Researcher: How does a nanobody grip a surface where greasy side chains sit among charges and exposed backbone? The target is a Pseudomonadota acyl-CoA thioesterase-like N-terminal HotDog domain-containing protein.

Target sequence: MTDENVRDEFHYLLKSSPFAAWLGIRVLNIANGLETVLPFQEKNLGNIHIRSLHGGIISSAMECSAGLLASQLHNQTSLQKPASIFVSYLRSTKDTALNIQATPTKLGNRLSFFKVDAWQEKRDELVATAIITFRRPSEGIIE

Starting nanobody, numbered sequentially rather than by an antibody scheme: DVQLQASGGGSVQAGGSLRLSCVASQNTSQLPMMGWYRQVPGSQRERVALIYGDLPYEAGSVEGRFTISRDNAKNSIYLQMNNLKPEDSAVYYCRAFNNKSYWGQGTQVTVSS

Predicted complex (target, then binder):
């Protein structure tokens, strides 16, 4: 791997998934976990009256963000799908961007574990949090 | 920008051990992702180990033989290489990830049968 720009590696992974591309997640920072943002779009609304984000959009954005980091740490060229997702919705959302931070908590022999936090205006007022796991990819043909 | 200096390469017989060191010019507590890569002439660099914070991840091809570690007090990461094989012969590079990727100078490892 000769790429000197780490953000390009994540952008390549995003392009490998039509769903992630459709969501429109943007990578912001890797110095403190993986920080991403889902810009607001009208398609993200789950309730058109109160204009809150759809729960499925929130969980999908969190999944894709954790998948980006997992794929990078697992040295994959395409976006990994999770083995499990556990999401807690903590606060109602607004029709604004969703900020997301994914952090690895364990890189195991079989599973890797990620804590994922999502917020809108204030980092300490989370709208959702998740634990997402990914299988360690098989390296069956190494030799 | 971050400057990385790798050292510790050399020539050893198969079955031997080497310890590579990589010293960074800035505080490595601010470089959560760091790793070791190796390259044989004519091939792409391959990752042999990554460390995120204190979470190590070694490639399957070196599992059980190589161990990556971090010492932020010395602004360094290390690669302990045991039970070396001729196929481990390569130039080894350290890498640090911030919003940009930084590479150290290579250090040659040569394992003779």
């Amino acid at each position: 791997m000769t790429d000197e720009n780490v953000r390009d590696e994540f952008h390549y992974l995003l392009k490998s998934s039509p769903f992630a591309a459709w969501l429109g997640i943007r990578v912001l920072n890797i110095a403190n976990g993986l920080e991403t943002v889902l810009p607001f779009q009208e398609k993200n609304l789950g309730n058109i009256h109160i204009r809150s984000l759809h729960g499925g959009i929130i969980s999908s954005a969190m999944e894709c963000s954790a998948g980006l980091l997992a794929s990078q740490l697992h040295n994959q060229t395409s976006l990994q799908k999770p083995a499990s997702i556990f999401v807690s919705y903590l606060r109602s959302t607004k029709d604004t961007a969703l900020n997301i931070q994914a952090t690895p908590t364990k890189l195991g022999n079989r599973l890797s574990f990620f804590k994922v936090d999502a917020w809108q205006e204030k980092r300490d007022e989370l709208v959702a949090t998740a634990i997402i796991t990914f299988r360690r990819p098989s390296e069956g043909i190494i030799e | 920008d971050v400057q990385l200096q790798a050292s510790g390469g050399g020539s050893v017989q198969a079955g031997g051990s080497l310890r590579l060191s990589c010293v960074a010019s800035q505080n490595t507590s601010q470089l959560p992702m760091m790793g070791w890569y190796r390259q044989v002439p004519g091939s792409q660099r391959e990752r042999v180990a990554l460390i995120y914070g204190d979470l190590p991840y070694e490639a399957g091809s070196v599992e059980g033989r190589f161990t990556i570690s971090r010492d932020n007090a010395k602004n360094s990461i290390y690669l302990q290489m045991n039970n070396l094989k001729p196929e481990d012969s390569a130039v080894y590079y350290c890498r640090a990830f911030n919003n940009k990727s930084y590479w150290g100078q290579g250090t040659q490892v040569t394992v003779s049968s």

Modeller: Every structure and binding verdict here comes from computation, not experiment. At the start, the binder's CDR2 lies against target P104 to L107 and the helix bearing L73, while CDR3 meets the target's N-terminal stretch and the region around I30. Each variant is compared with the parent sequence, the best design so far.

Researcher: What happens to binding when the binder carries Y52L/K100A?

Modeller: It probably deteriorates sharply. In the parent, CDR2's Y52 hydrogen-bonds to the backbone of target G33 and rests against P104, whereas CDR3's K100 only grazes the target. The variant has no reliable placement. Losing the tyrosine is the likelier cause, though the changes aren't separated.

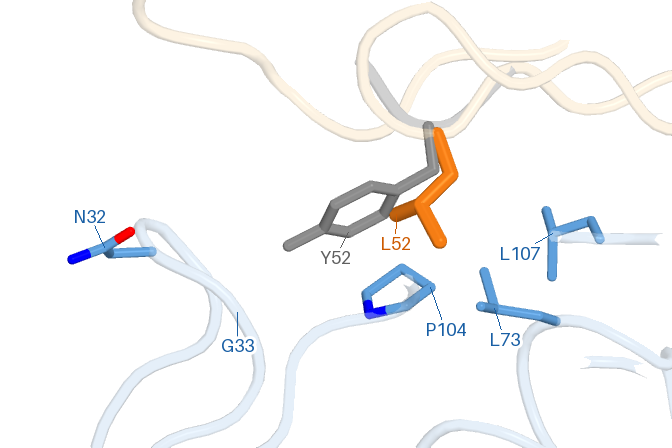
Y52L overlaid on the parent's pose near target G33 and P104, with the old side chain gray, the new one orange and target residues blue. The close-ups each come from a single predicted structure, whose polar contacts are dashed; the text follows the consensus of the predictions, so the two can differ.

Researcher: Describe the change in predicted affinity from L55R/S101M.

Modeller: Predicted affinity falls steeply, and again the pose is uncertain. Binder L55, in CDR2, normally lies along the target strand from P104 to L107; S101, in CDR3, pairs backbones with target E4. Arginine may suit that partly greasy strand poorly, especially near K106, but methionine could also be responsible.

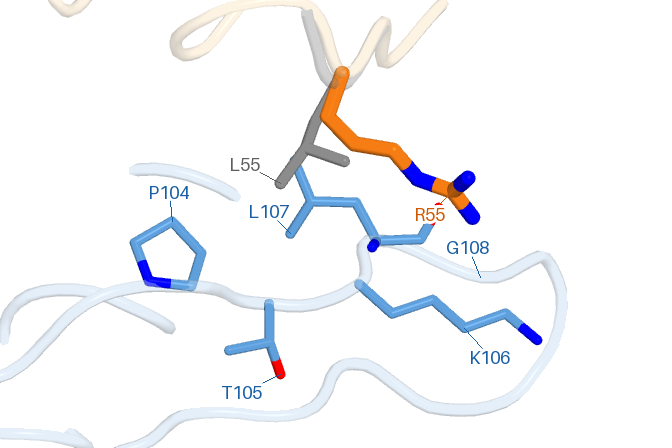
L55R overlaid on the parent's pose beside target P104 to G108.

Researcher: Tell me whether L55S/F97M affects binding.

Modeller: It seems to: predicted binding weakens. Serine reaches only L107 of the target strand, and binder Y57 loses its own contact with L107. In CDR3, methionine touches target V6 as phenylalanine did. That points toward lost hydrophobic coverage at position 55, without proving it.

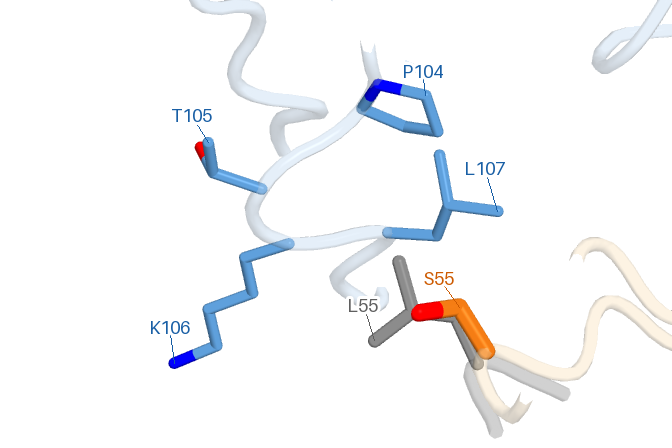
L55S beside target P104, T105, K106 and L107.

Researcher: Is Y52F/R95L predicted to be the better binder?

Modeller: No, predicted worse. Phenylalanine nestles among target I30, G33, L69, L73 and P104, but lacks the hydroxyl to bond with G33. Leucine in CDR3 gives up R95's salt bridge to target E9, and binder N99 and S101 also lose hydrogen bonds. Extra packing apparently doesn't repay these polar losses.

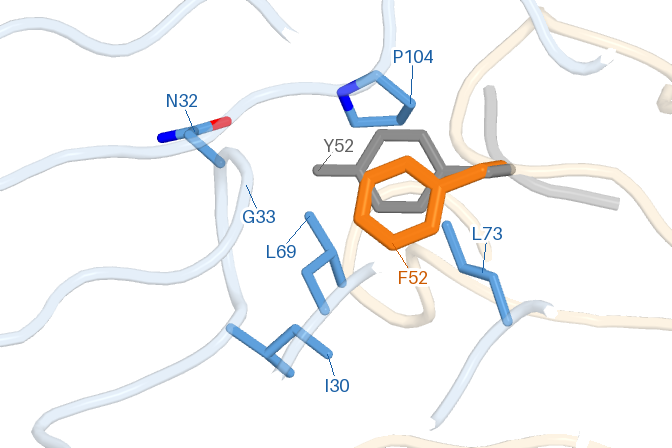
Y52F among target I30, G33, L69, L73 and P104.

Researcher: What happens with F97A alone?

Modeller: Binding probably improves. The phenylalanine leaned on target V6, while alanine merely brushes V6 and I30. Nearby, binder N98 now meets target A31 and N99 hydrogen-bonds to N29, although S101 loses its backbone bond to E4. Removing the ring may let CDR3 settle more comfortably. F97A enters the parent sequence.

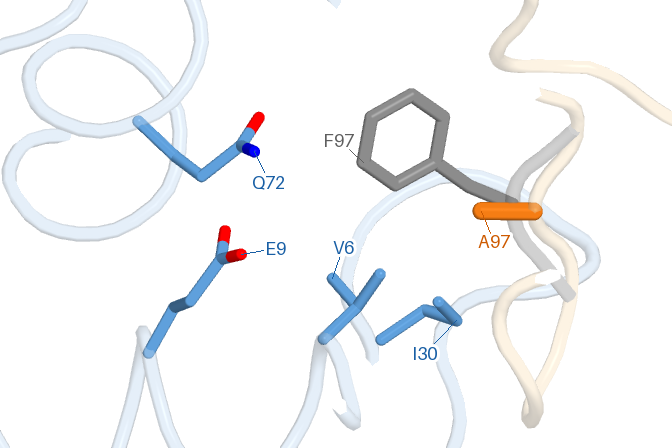
F97A near target V6, E9 and I30.

Researcher: How does predicted affinity respond to N98A/N99Y?

Modeller: It falls a long way. These CDR3 asparagines face the target's N29 to A31 segment: N98 touches A31, and N99 hydrogen-bonds to N29 and the I30 backbone. Their replacements make only glancing contacts, so the loop seems to lose its hold there.

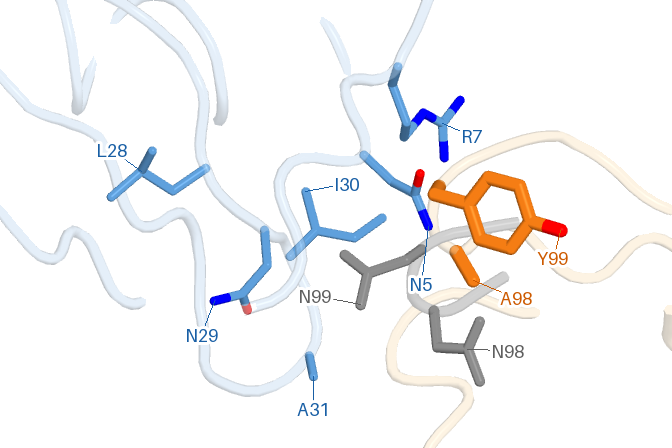
N98A/N99Y near target R7, N29, I30 and A31.

Researcher: Tell me whether N99Y by itself affects binding.

Modeller: It seems to: predicted binding weakens greatly, even with N98 retained. Tyrosine lies against target R7 and N29 and gains a backbone bond with V6, but forfeits asparagine's hydrogen bonds. A large ring is probably a poor substitute for a compact amide in this polar spot.

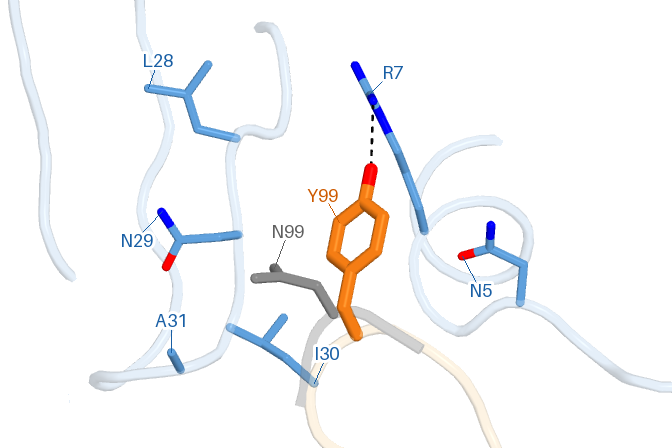
N99Y beside target R7, N29 and I30.

Researcher: Is P32F/R95M predicted to bind better?

Modeller: No, predicted worse. In CDR1, proline's contact with target A31 gives way to phenylalanine against G33 and P104, and binder Y52 loses its G33 bond, perhaps through crowding. Methionine cannot keep R95's salt bridge to target E9, though framework R47 takes up that partner. Either change could be costly.

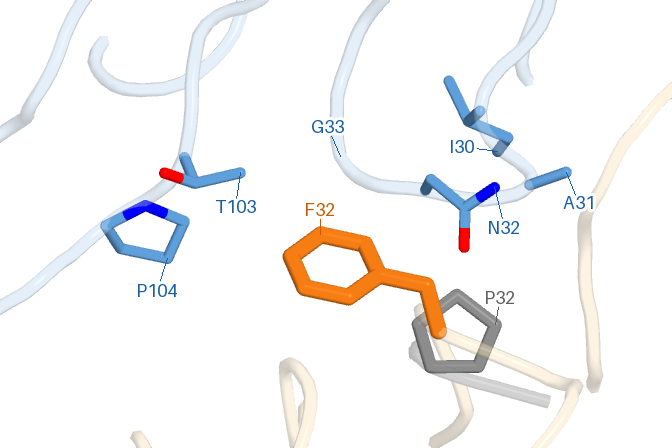
P32F near target A31, G33 and P104.

Researcher: What happens to binding with K100Y/S101A?

Modeller: It probably improves. Both CDR3 positions were loosely engaged at most. Now tyrosine rests on target E4 and N5, and alanine pairs backbones with E4. Binder R95 adds a salt bridge to E4, and N99 a backbone bond with V6. The pair appears to secure the target's N-terminal stretch, and both changes carry forward.

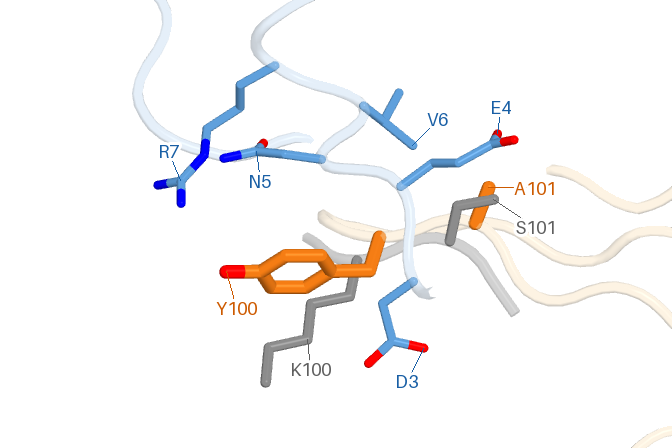
K100Y/S101A alongside target D3 to R7.

Researcher: Describe the change in predicted affinity from P32L/N99I.

Modeller: Predicted affinity falls heavily. Leucine in CDR1 keeps proline's contact with target A31 and adds N32. Isoleucine in CDR3 keeps the V6 backbone bond, but cannot hydrogen-bond to N29 or I30 as asparagine did. This echoes N99Y, although losing proline's rigidity could contribute.

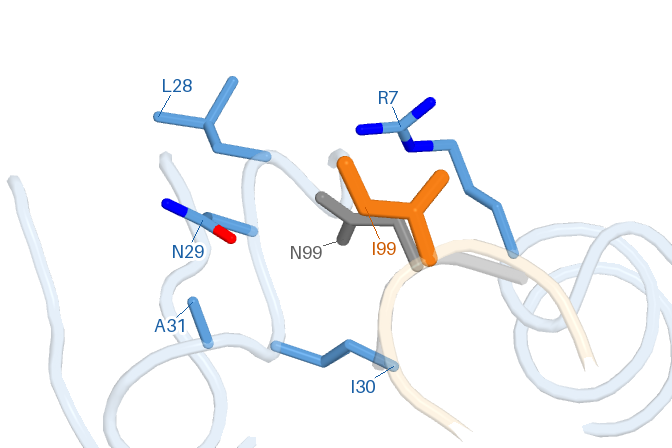
N99I near target R7, N29 and I30.

Researcher: Does Y57V/Y102F affect binding?

Modeller: It doesn't appear to in the prediction. CDR2's Y57 lay against target H74, L107 and R136, hydrogen-bonding to the last. Valine touches L73 instead and bonds to R136 through the backbone. CDR3's position 102 contributes little contact either way. Neither tyrosine seems essential, but the parent stays.

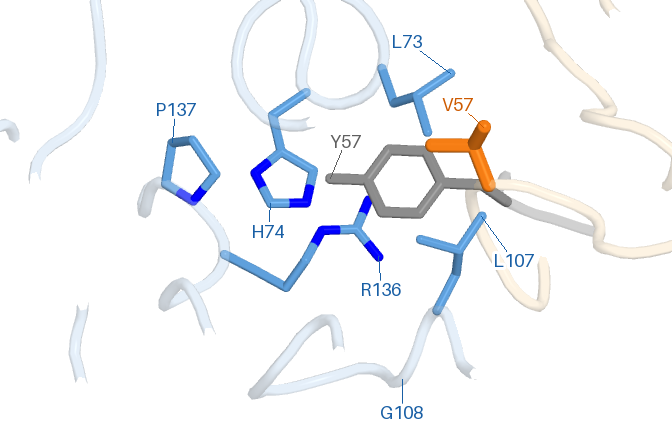
Y57V near target L73, H74, L107 and R136.

Researcher: Is G53L/Y57I predicted to be the better binder?

Modeller: Yes, predicted better. Within CDR2, leucine reaches target N32 where glycine had no steady contact, and isoleucine retains packing against L107 and R136 without tyrosine's hydrogen bond. Binder P32, M33 and Y52 all gain contact with target I30, while N99 loses its bonds to N29 and I30. A closer fit around I30 may outweigh that loss. Both changes join the parent, with the credit undivided.

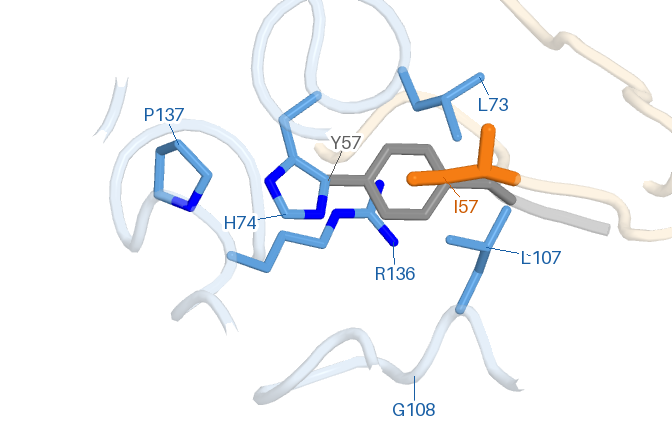
Y57I near target H74, L107 and R136.

Researcher: What happens to binding with Y52I/L53Y?

Modeller: It probably deteriorates. Y52 had been bonding to the target's I30 and G33 backbone while sitting against L69, L73 and P104; isoleucine only skims that pocket. The new Y53 leaves leucine's place at N32 and takes over much of the job, hydrogen bonds included, though not the L73 packing. The contacts don't fully explain the decline, but the ring may fit better from position 52.

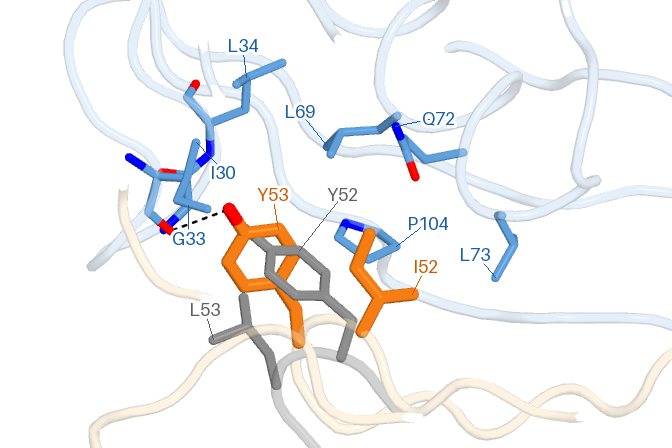
Y52I/L53Y among target I30, G33, L69, L73 and P104.

Researcher: What does E58Y do to predicted affinity?

Modeller: It holds steady. This CDR2 residue hydrogen-bonds to target R136 through its own backbone, which tyrosine does equally well. That probably explains why the side chain matters little. The parent keeps E58.

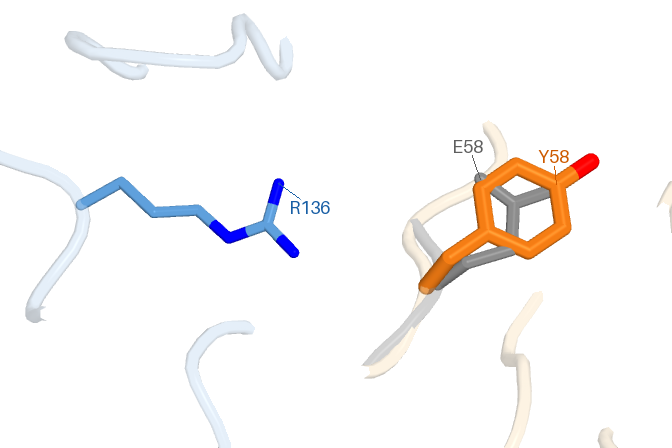
E58Y beside target R136.

Researcher: Tell me whether L50E/I57N affects binding.

Modeller: It seems to: predicted binding weakens drastically, and no dependable pose emerges. In the parent's CDR2, L50 covers target L73, and I57 meets L107 and R136. Putting a charge and an amide against those leucines plausibly means shedding water with little in return. Which change hurts more is unresolved.

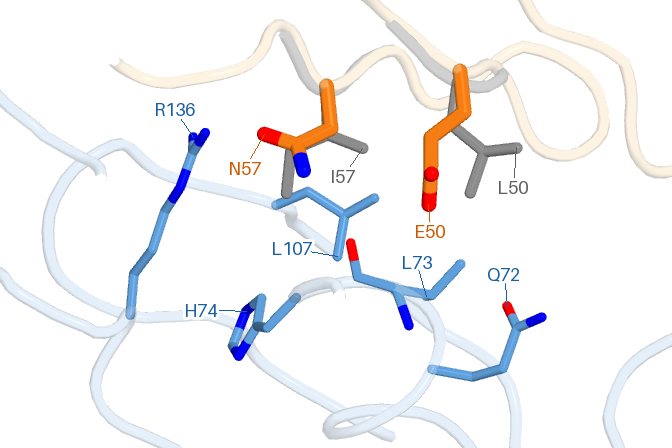
L50E/I57N overlaid on the parent's pose near target L73, L107 and R136.

Researcher: Is A59Y/Y100N predicted to bind better?

Modeller: No, predicted comparable. At the end of CDR2, alanine only grazed target R136, whereas tyrosine lies along L73 to N75 and bonds to the L73 backbone. However, binder R47 loses its bond there. In CDR3, asparagine gives up tyrosine's packing on target E4 and N5, and R95 loses its E4 bridge. Gains and losses may cancel, and neither change is kept.

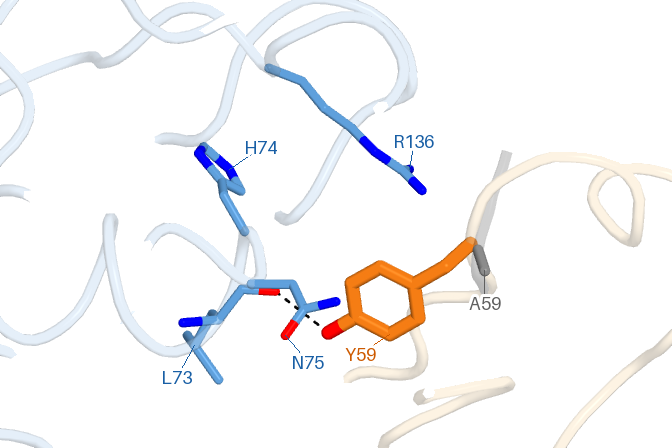
A59Y beside target L73, H74, N75 and R136.

Researcher: What happens with Y100L?

Modeller: Binding probably stays level. Leucine keeps this CDR3 position's contact with target N5 but not E4, suggesting that an aromatic ring is optional. The parent keeps Y100.

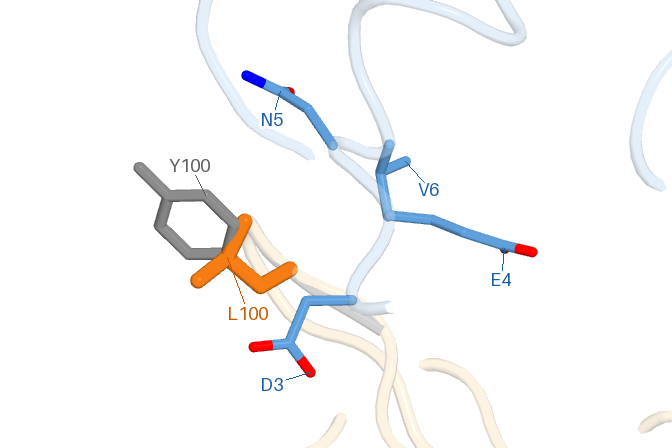
Y100L alongside target D3, E4, N5 and V6.

Researcher: Which design comes out best overall?

Modeller: The one carrying G53L/Y57I/F97A/K100Y/S101A. It is predicted to bind far better than the start, with a confidently modelled interface.

Final sequence: DVQLQASGGGSVQAGGSLRLSCVASQNTSQLPMMGWYRQVPGSQRERVALIYLDLPIEAGSVEGRFTISRDNAKNSIYLQMNNLKPEDSAVYYCRAANNYAYWGQGTQVTVSS

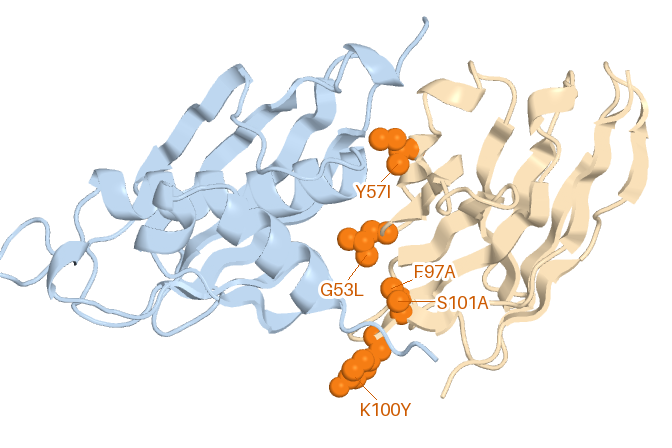
The final complex, with the target pale blue, the binder pale orange and side chains that differ from the start as orange spheres.

Researcher: So what does this target want from a binder?

Modeller: The predictions favor a largely hydrophobic CDR2 built around Y52, whose ring packs among target I30, L69, L73 and P104 while it hydrogen-bonds to exposed backbone. Around it, binder L50 covers target L73, L53 meets N32, L55 follows the P104 to L107 strand, and I57 meets L107 and R136. Framework R47 bonds to the target's Q72 and L73 backbone.

In CDR3, they favor R95 opposite target E4 and E9, a small residue at 97, asparagine at 99, and backbone pairing from 99 and 101 to target V6 and E4. Binder positions 58, 100 and 102 look more forgiving.

The clearest thing to avoid is a bulky replacement for N99. Variants that put charged or small polar residues at 50, 55 or 57, or replace P32, Y52 or R95, also fare worse in prediction, though those warnings all come from paired changes.